Biochemist: The target is a DUF982 domain-containing protein from Mesorhizobium: MVLSNILYPEDLAILVAALDDYCRIFHIQMESDERLEAARCALIWFENGCRDPAALSERLAARRKQSPEPASTCVAGFDD

The starting antibody Fv is: VH: EVQLQQSGAELVKAGASVKLSCPASGLTSTLDLSHWVKQRPEQGLEWIGRIYPKSGSTKFDPKFQGKATITADTSSNTAYLQLSSLTSEDTAVYYCARELTSGMEYWGQGTTLTVSS VL: DIQMTQSSSSFSVSLGDRVTITCKATEDVDGILAWYQQKPGSAPRLLISGASNLQTGVPSRFSGSGSGKDYTLSITSLQTEDVATYYCQQYFSYPWTFGGGTKLEIK

The predicted pose of the binder on its target:
């Protein structure tokens, strides 16, 4: 439990796989703030025990549905 | 060692603008976020907004749209909060904070702003 | 916007007590929730991130739990230095929002 903050190479691979799948589906750029925010969320869920890349990607997608502000209020990059 | 040393207390007339600064030392990550938080006397915490210093991308609570501007200078590792058209409702302590991985891990000491009529 | 409610604004507590502070969100925040401690005259201090991840240097008598909309901060064996105001905060969806705070006072 105390070691949940240690990120081994295998753990990073899980996070990257989840992020790459999510970003591919939603056309999110590799060097974007949106990818960085997704990474922060995925890391939290990973530390809380969600270690499956498909499950992490699904939670990212579900969070996106609850994203702030509809497209009609702003033409920000998050409206893809 | 991370330190956020906020600018000193301000006494400003209503209607004016003020720019508060938050230089940071000991941070080398490019993944950090700079946040600003308001606390009126004897009141709770209100999130104002945040900036990704590298990209300059900002998000604000709608209550502060048009009131607050957040900028950053990556060369000096400093975040700024500008407040315009000051009123007595803007009298508060303003905190800067940095988020590296999860939550606001590092906080400045706060800057007290007093708006006089 | 997701609103965070801390139903108790204050508790009168005794040293050694087990204290539980609750926080309820209007929408599911999926564990993306933090707890902060603030003492008078000081900046807030992050205690717990991700609902249950205790920050470095925070005593083990602090713990966080919860899921969905309902979260708790627990303090076992209350110490004098734990007298403070405690805020929950969701950072799942913009705008990020704090609860109203729960102040602990010694009886």
């Amino acid at each position: 439990m105390v070691l949940s903050n240690i990120l081994y190479p295998e753990d990073l691979a899980i996070l990257v796989a989840a992020l790459d799948d999510y970003c591919r589906i939603f056309h999110i750029q590799m060097e974007s703030d949106e990818r960085l925010e997704a990474a922060r969320c995925a890391l939290i869920w990973f530390e809380n025990g969600c270690r499956d890349p498909a499950a992490l990607s699904e939670r990212l997608a579900a969070r996106r549905k609850q994203s702030p502000e509809p497209a009609s209020t702003c033409v920000a990059g998050f409206d893809d | 060692e991370v330190q956020l040393q906020q600018s000193g207390a301000e006494l400003v007339k209503a209607g004016a603008s003020v720019k508060l600064s938050c230089p940071a030392s000991g941070l080398t990550s490019t993944l950090d976020l700079s946040h600003w938080v308001k606390q009126r006397p004897e009141q709770g915490l209100e999130w104002i907004g945040r900036i990704y210093p590298k990209s300059g991308s900002t998000k604000f609570d709608p209550k502060f749209q048009g009131k607050a501007t957040i900028t950053a200078d990556t060369s000096s590792n400093t975040a700024y909060l500008q407040l315009s058209s000051l009123t007595s409702e803007d009298t508060a302590v303003y905190y800067c904070a940095r988020e590296l991985t999860s939550g606001m891990e590092y906080w400045g000491q706060g800057t007290t702003l007093t708006v006089s009529s | 916007d997701i609103q965070m409610t801390q139903s108790s604004s204050s508790f009168s507590v005794s040293l050694g007590d087990r204290v539980t502070i609750t926080c309820k969100a209007t929408e599911d925040v999926d564990g993306i929730l933090a707890w902060y401690q603030q003492k008078p005259g000081s900046a807030p201090r992050l205690l717990i991130s991700g609902a249950s991840n205790l920050q470095t240097g925070v005593p083990s008598r602090f713990s966080g739990s919860g899921s969905g909309k309902d979260y708790t901060l627990s303090i076992t064996s209350l110490q004098t230095e734990d007298v403070a105001t405690y805020y929950c905060q969701q950072y799942f969806s913009y705008p990020w929002t704090f609860g109203g705070g729960t102040k602990l006072e010694i009886k």

Structural biologist: Every structure and outcome here is a computed prediction, not a laboratory measurement.

Biochemist: Numbering each chain sequentially, with HC for heavy and LC for light, the first step is LC I32W. Ile32 rests against target Ile44 and Trp45. Does the change improve recognition?

Structural biologist: No, predicted recognition is far worse, and the starting design remains our reference. No reliable binding arrangement emerges. Tryptophan may be too bulky to fit against this target helix.

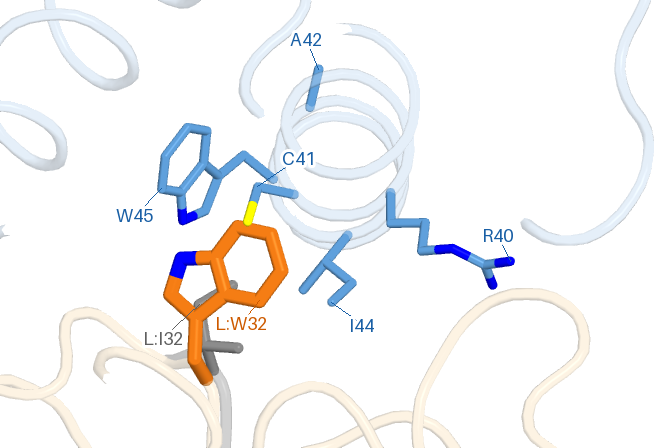
LC I32W is overlaid on the earlier pose near target Ile44 and Trp45, with the old side chain gray, the new one orange and target residues blue. The close-ups each come from a single predicted structure, whose polar contacts are dashed; only those that persist from model to model count as bonds in the text.

Biochemist: HC Ser55 hydrogen-bonds to target Asp33. LC Asp30 has packing and a backbone hydrogen bond with target Trp45, plus a salt bridge to Arg59. LC Ser93 grazes target Gln66 and Ser67. Would HC S55W with LC D30N and S93N be worth keeping?

Structural biologist: No, predicted binding declines sharply, and the antibody cannot be placed with confidence. Losing the serine's hydrogen bond or the aspartate's charge could matter, but the three changes cannot be separated.

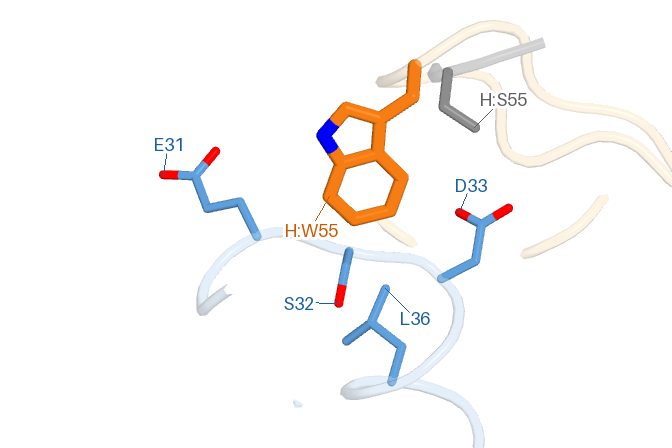
HC S55W is shown with target Glu31, Ser32, Asp33 and Leu36.

Biochemist: HC Leu31 touches target Leu36 and makes a backbone hydrogen bond to Arg40. HC Tyr52 lies against target Asp33, Leu36 and Glu37, hydrogen-bonding to the last. Should HC L31Y and Y52W, with LC I32Y beside target Ile44 and Trp45, increase affinity?

Structural biologist: No; a large decrease is expected, with no dependable pose. All three side chains grow, so crowding is plausible, as with LC I32W, though none can be singled out.

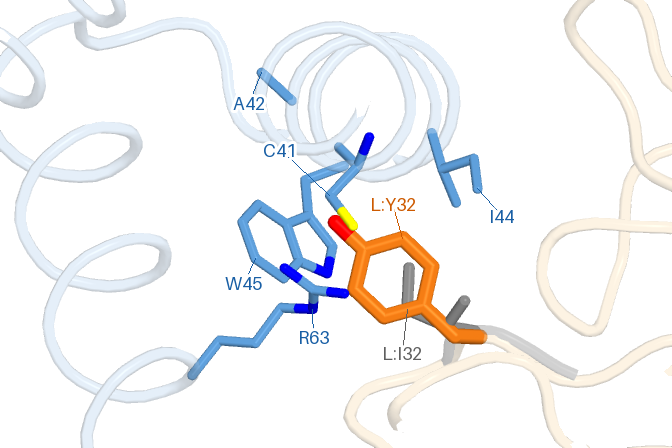
LC I32Y is overlaid on the earlier pose near target Cys41, Ile44 and Trp45.

Biochemist: How would binding shift with HC Y52L alone, removing that ring and its hydroxyl?

Structural biologist: It is predicted to stay about level, so the reference stands. Leucine still meets target Asp33 and Leu36 but loses both the packing and the bond with Glu37. That hydrogen bond apparently brings little net benefit.

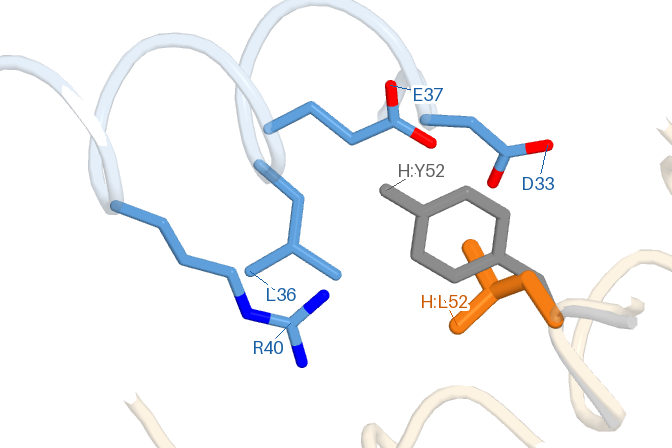
HC Y52L is shown with target Asp33, Leu36 and Glu37.

Biochemist: Does HC Y52F, removing only the hydroxyl that bonds to target Glu37, strengthen binding?

Structural biologist: Yes, modelled binding strengthens, and this becomes the reference. Phenylalanine keeps the packing against target Asp33, Leu36 and Glu37, although HC Ser57 loses its bond to Asp33. The ring probably fills the site better than leucine, while avoiding the cost of stripping water from a hydroxyl.

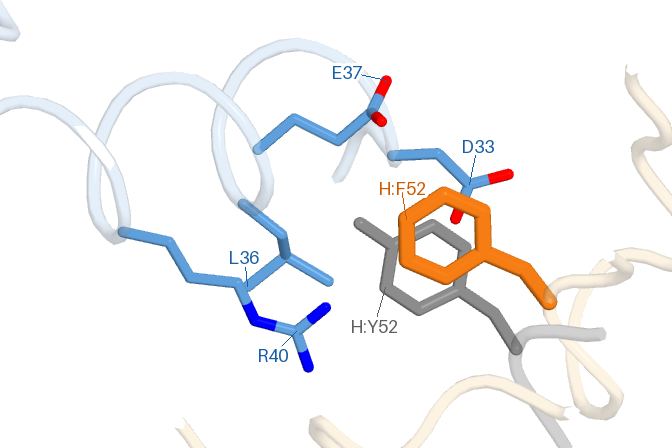
HC Y52F is shown with target Asp33, Leu36 and Glu37.

Biochemist: HC Glu99 just reaches target Arg40, LC Asp30 holds target Trp45 and Arg59, and LC Tyr91 leans on target Ile44. Does HC E99R with LC D30E and Y91F improve recognition?

Structural biologist: No, predicted recognition worsens greatly, leaving no trustworthy arrangement. The new arginine might repel target Arg40, or the longer glutamate might misalign the salt bridge; this step cannot distinguish the causes.

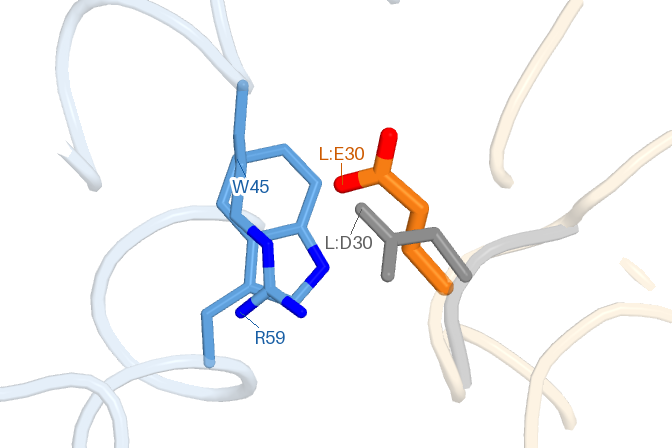
LC D30E is overlaid on the earlier pose near target Trp45 and Arg59.

Biochemist: HC Leu31 contacts target Leu36 and Arg40, and HC Phe52 covers target Asp33, Leu36 and Glu37. LC Tyr94 touches and hydrogen-bonds to that same glutamate. Would HC L31I and F52L with LC Y94S be worth adopting?

Structural biologist: No, computed binding falls steeply. HC Ile31 only skims target Leu36, HC Leu52 retains just Leu36, and LC Ser94 brushes target Pro68. HC Lys59 gains a salt bridge to target Glu37, but it seems unable to offset the thinner packing and lost hydrogen bonds.

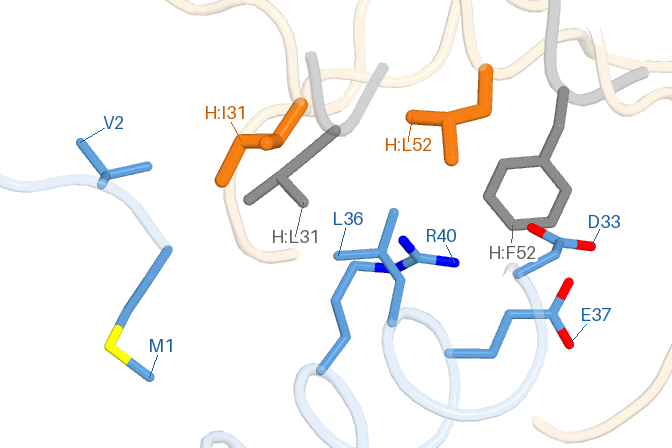
HC F52L and L31I are shown with target Asp33, Leu36, Glu37 and Arg40.

Biochemist: Take HC L31I and F52I, at those same contacts, with HC K59Q, whose lysine lightly touches target Glu69. Is affinity expected to rise?

Structural biologist: No; a decrease is expected. HC Ile31 keeps target Leu36 but loses the Arg40 bond, HC Ile52 meets only target Asp33, and HC Gln59 makes no lasting contact. Reduced coverage of this helix may explain the combined result.

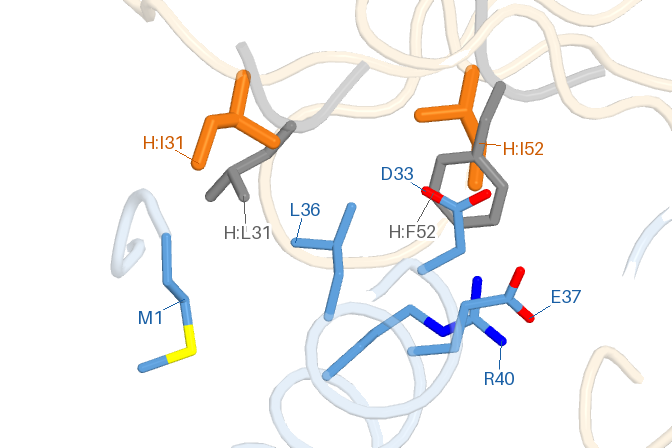
HC F52I and L31I are shown with target Asp33, Leu36, Glu37 and Arg40.

Biochemist: How would binding shift with LC Y94W, replacing the tyrosine that bonds to target Glu37?

Structural biologist: It is predicted to weaken. Tryptophan leaves Glu37 for target Pro68, while HC Ser57 regains its bond to target Asp33. Unlike at HC 52, the tyrosine's hold on Glu37 appears valuable here, which also fits the combination containing Y94S.

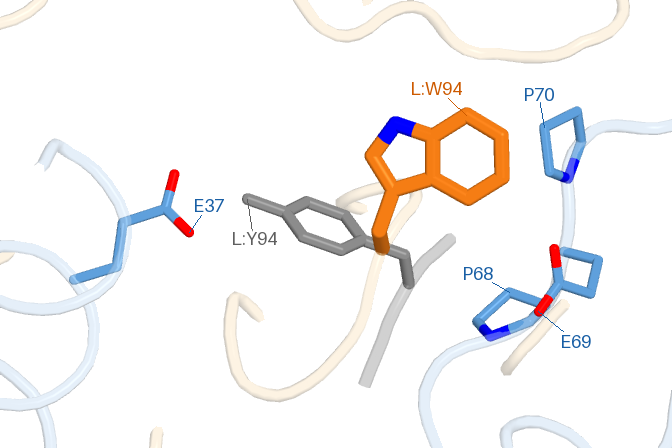
LC Y94W is shown with target Glu37, Pro68, Glu69 and Pro70.

Biochemist: LC Tyr91 sits against target Ile44. Does LC Y91E strengthen binding?

Structural biologist: No, predicted binding stays about the same, and tyrosine remains. Glutamate gives up Ile44 and scarcely reaches target Arg63. The contacts don't explain why losing the ring costs so little.

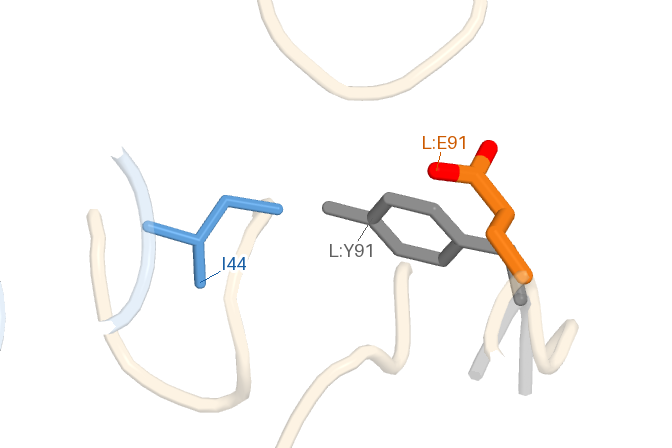
LC Y91E is shown with target Ile44.

Biochemist: LC Asp28 has only a glancing contact with target Gln66. Does LC D28W improve recognition?

Structural biologist: No; modelled recognition is essentially unaffected, so the reference holds. Tryptophan settles against target Pro68 and Glu69, but the pose shifts and LC Phe92 loses its packing with target Gln66. Gain and loss may cancel.

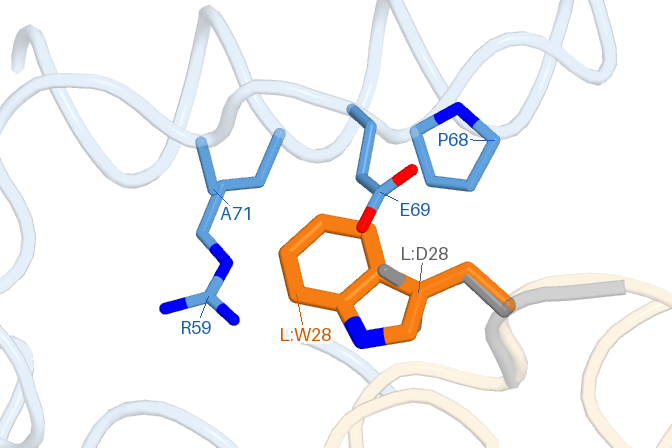
LC D28W is shown near target Pro68 and Glu69, with the old binder overlaid on the new pose.

Biochemist: Would LC D30K be worth keeping, replacing the aspartate that engages target Trp45 and Arg59?

Structural biologist: No, predicted binding declines drastically, and no convincing pose remains. Lysine probably turns attraction to Arg59 into repulsion. Charge may not be everything, since the combination containing D30E also fares badly.

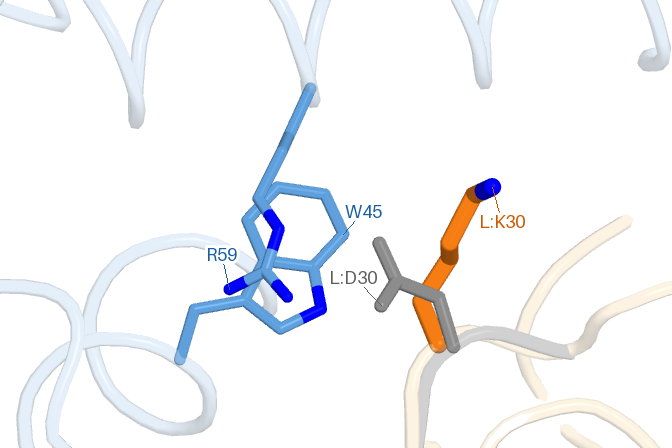
LC D30K is overlaid on the earlier pose near target Trp45 and Arg59.

Biochemist: LC Gly31 hardly touches target Ile44 and Asn48. How would binding respond to LC G31L?

Structural biologist: It is predicted to strengthen, giving a new reference. Leucine packs against target Asn48, although LC Gly50 loses its backbone hydrogen bond to that residue. The added side chain likely fills space that glycine leaves empty.

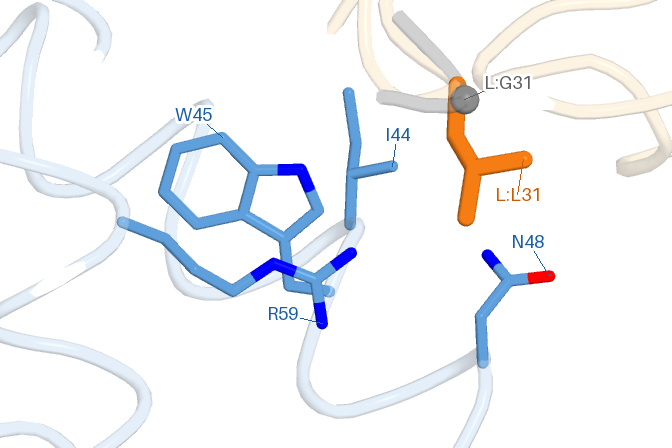
LC G31L is shown with target Ile44, Trp45 and Asn48.

Biochemist: HC Leu33 rests on target Arg40, which HC Thr101 only grazes, and LC Asn53 has no stable target contact. Do HC L33F and T101L with LC N53K strengthen binding?

Structural biologist: Yes, computed binding strengthens, and all three enter the reference. In a shifted pose, HC Phe33 meets target Asp33 and Leu36, HC Leu101 still only grazes Arg40, and LC Lys53 forms a salt bridge with target Glu47.

HC Arg50 and Lys54 gain salt bridges to target Asp33 and Glu31, respectively. HC Ser57 replaces Ser55 in bonding to target Asp33, and HC Phe52 leaves target Glu37. Better charge pairing may contribute, but this step isolates no single change.

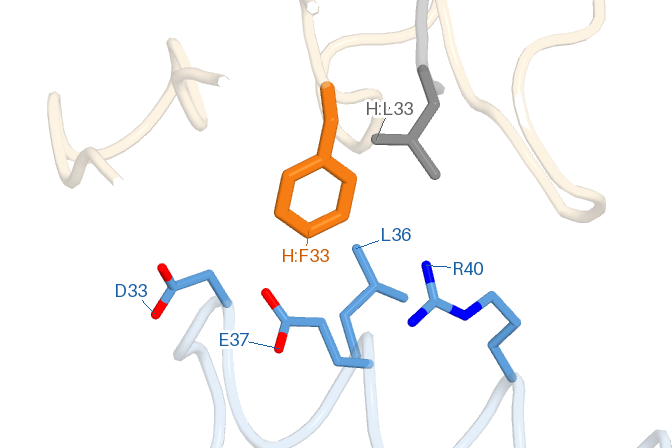
HC L33F is shown with target Asp33, Leu36, Glu37 and Arg40.

Biochemist: Is LC K53V, removing the lysine paired with target Glu47, expected to increase affinity?

Structural biologist: No; a decrease is expected, so lysine stays. Valine makes only faint contact with Glu47, and the pose moves. This single change suggests that the salt bridge contributes in its own right.

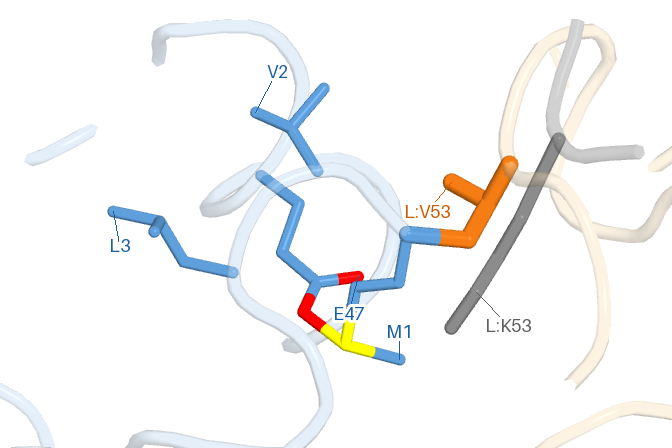
LC K53V is shown with target Leu3 and Glu47.

Biochemist: HC Ile51 has no persistent contact with the target. Does HC I51L improve recognition?

Structural biologist: No; predicted recognition barely moves, and the reference is unchanged. Leucine makes no steady contact either, so the target probably sees much the same surface.

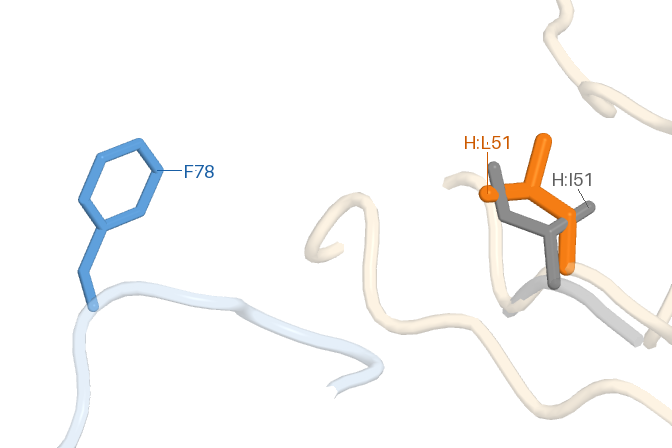
HC I51L is shown with target Phe78.

Biochemist: LC Ser93 now lies against target Ser67. Would LC S93K be worth keeping?

Structural biologist: Not especially; modelled binding hardly changes, and serine stays. Lysine keeps that contact and adds a hydrogen bond to the backbone of target Gln66. Restraining a flexible side chain may cost what the bond provides.

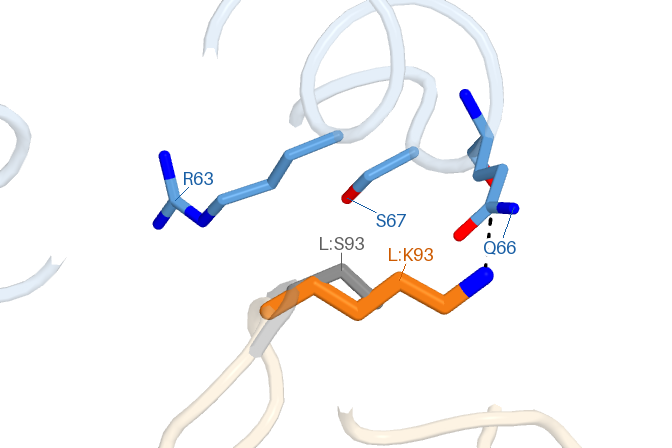
LC S93K is shown with target Arg63, Gln66 and Ser67.

Biochemist: Which design comes out best overall?

Structural biologist: The one carrying HC L33F, Y52F and T101L with LC G31L and N53K. It is predicted to bind far better than the start, with a confidently modelled interface: VH: EVQLQQSGAELVKAGASVKLSCPASGLTSTLDFSHWVKQRPEQGLEWIGRIFPKSGSTKFDPKFQGKATITADTSSNTAYLQLSSLTSEDTAVYYCARELLSGMEYWGQGTTLTVSS VL: DIQMTQSSSSFSVSLGDRVTITCKATEDVDLILAWYQQKPGSAPRLLISGASKLQTGVPSRFSGSGSGKDYTLSITSLQTEDVATYYCQQYFSYPWTFGGGTKLEIK

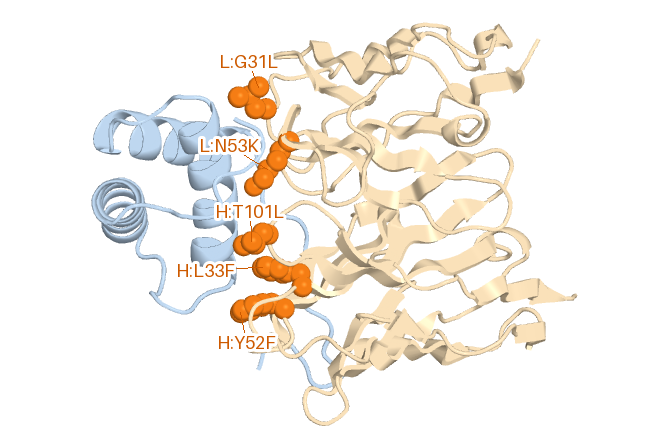
The final complex shows the target in pale blue and the binder in pale orange, with side chains that differ from the start as orange spheres.

Biochemist: What does this target want from a binder?

Structural biologist: The predictions favor snug packing on its helices, surrounded by matched charges. HC Leu31, Phe33 and Phe52 cover the patch at target Asp33 and Leu36, with a plain aromatic ring preferred at 52. Aliphatic LC Leu31 meets target Asn48, and LC Ile32 fits against target Cys41, Ile44 and Trp45. LC Tyr94 offers a hydrogen bond to target Glu37, while LC Phe92 lies along target Arg63 and Gln66.

Positive side chains face the target's acids: LC Lys53 pairs with Glu47, HC Arg50 with Asp33 and Glu37, HC Lys54 with Glu31, and HC Lys59 with Glu69. Acidic LC Asp30 and HC Glu99 answer target Arg59 and Arg40, respectively.

The predictions disfavor large aromatics at LC 32, positive charge at LC 30, and giving up LC Tyr94 or Lys53. LC 91 tolerates glutamate, and added contacts around target Gln66 to Glu69 bring no clear predicted gain.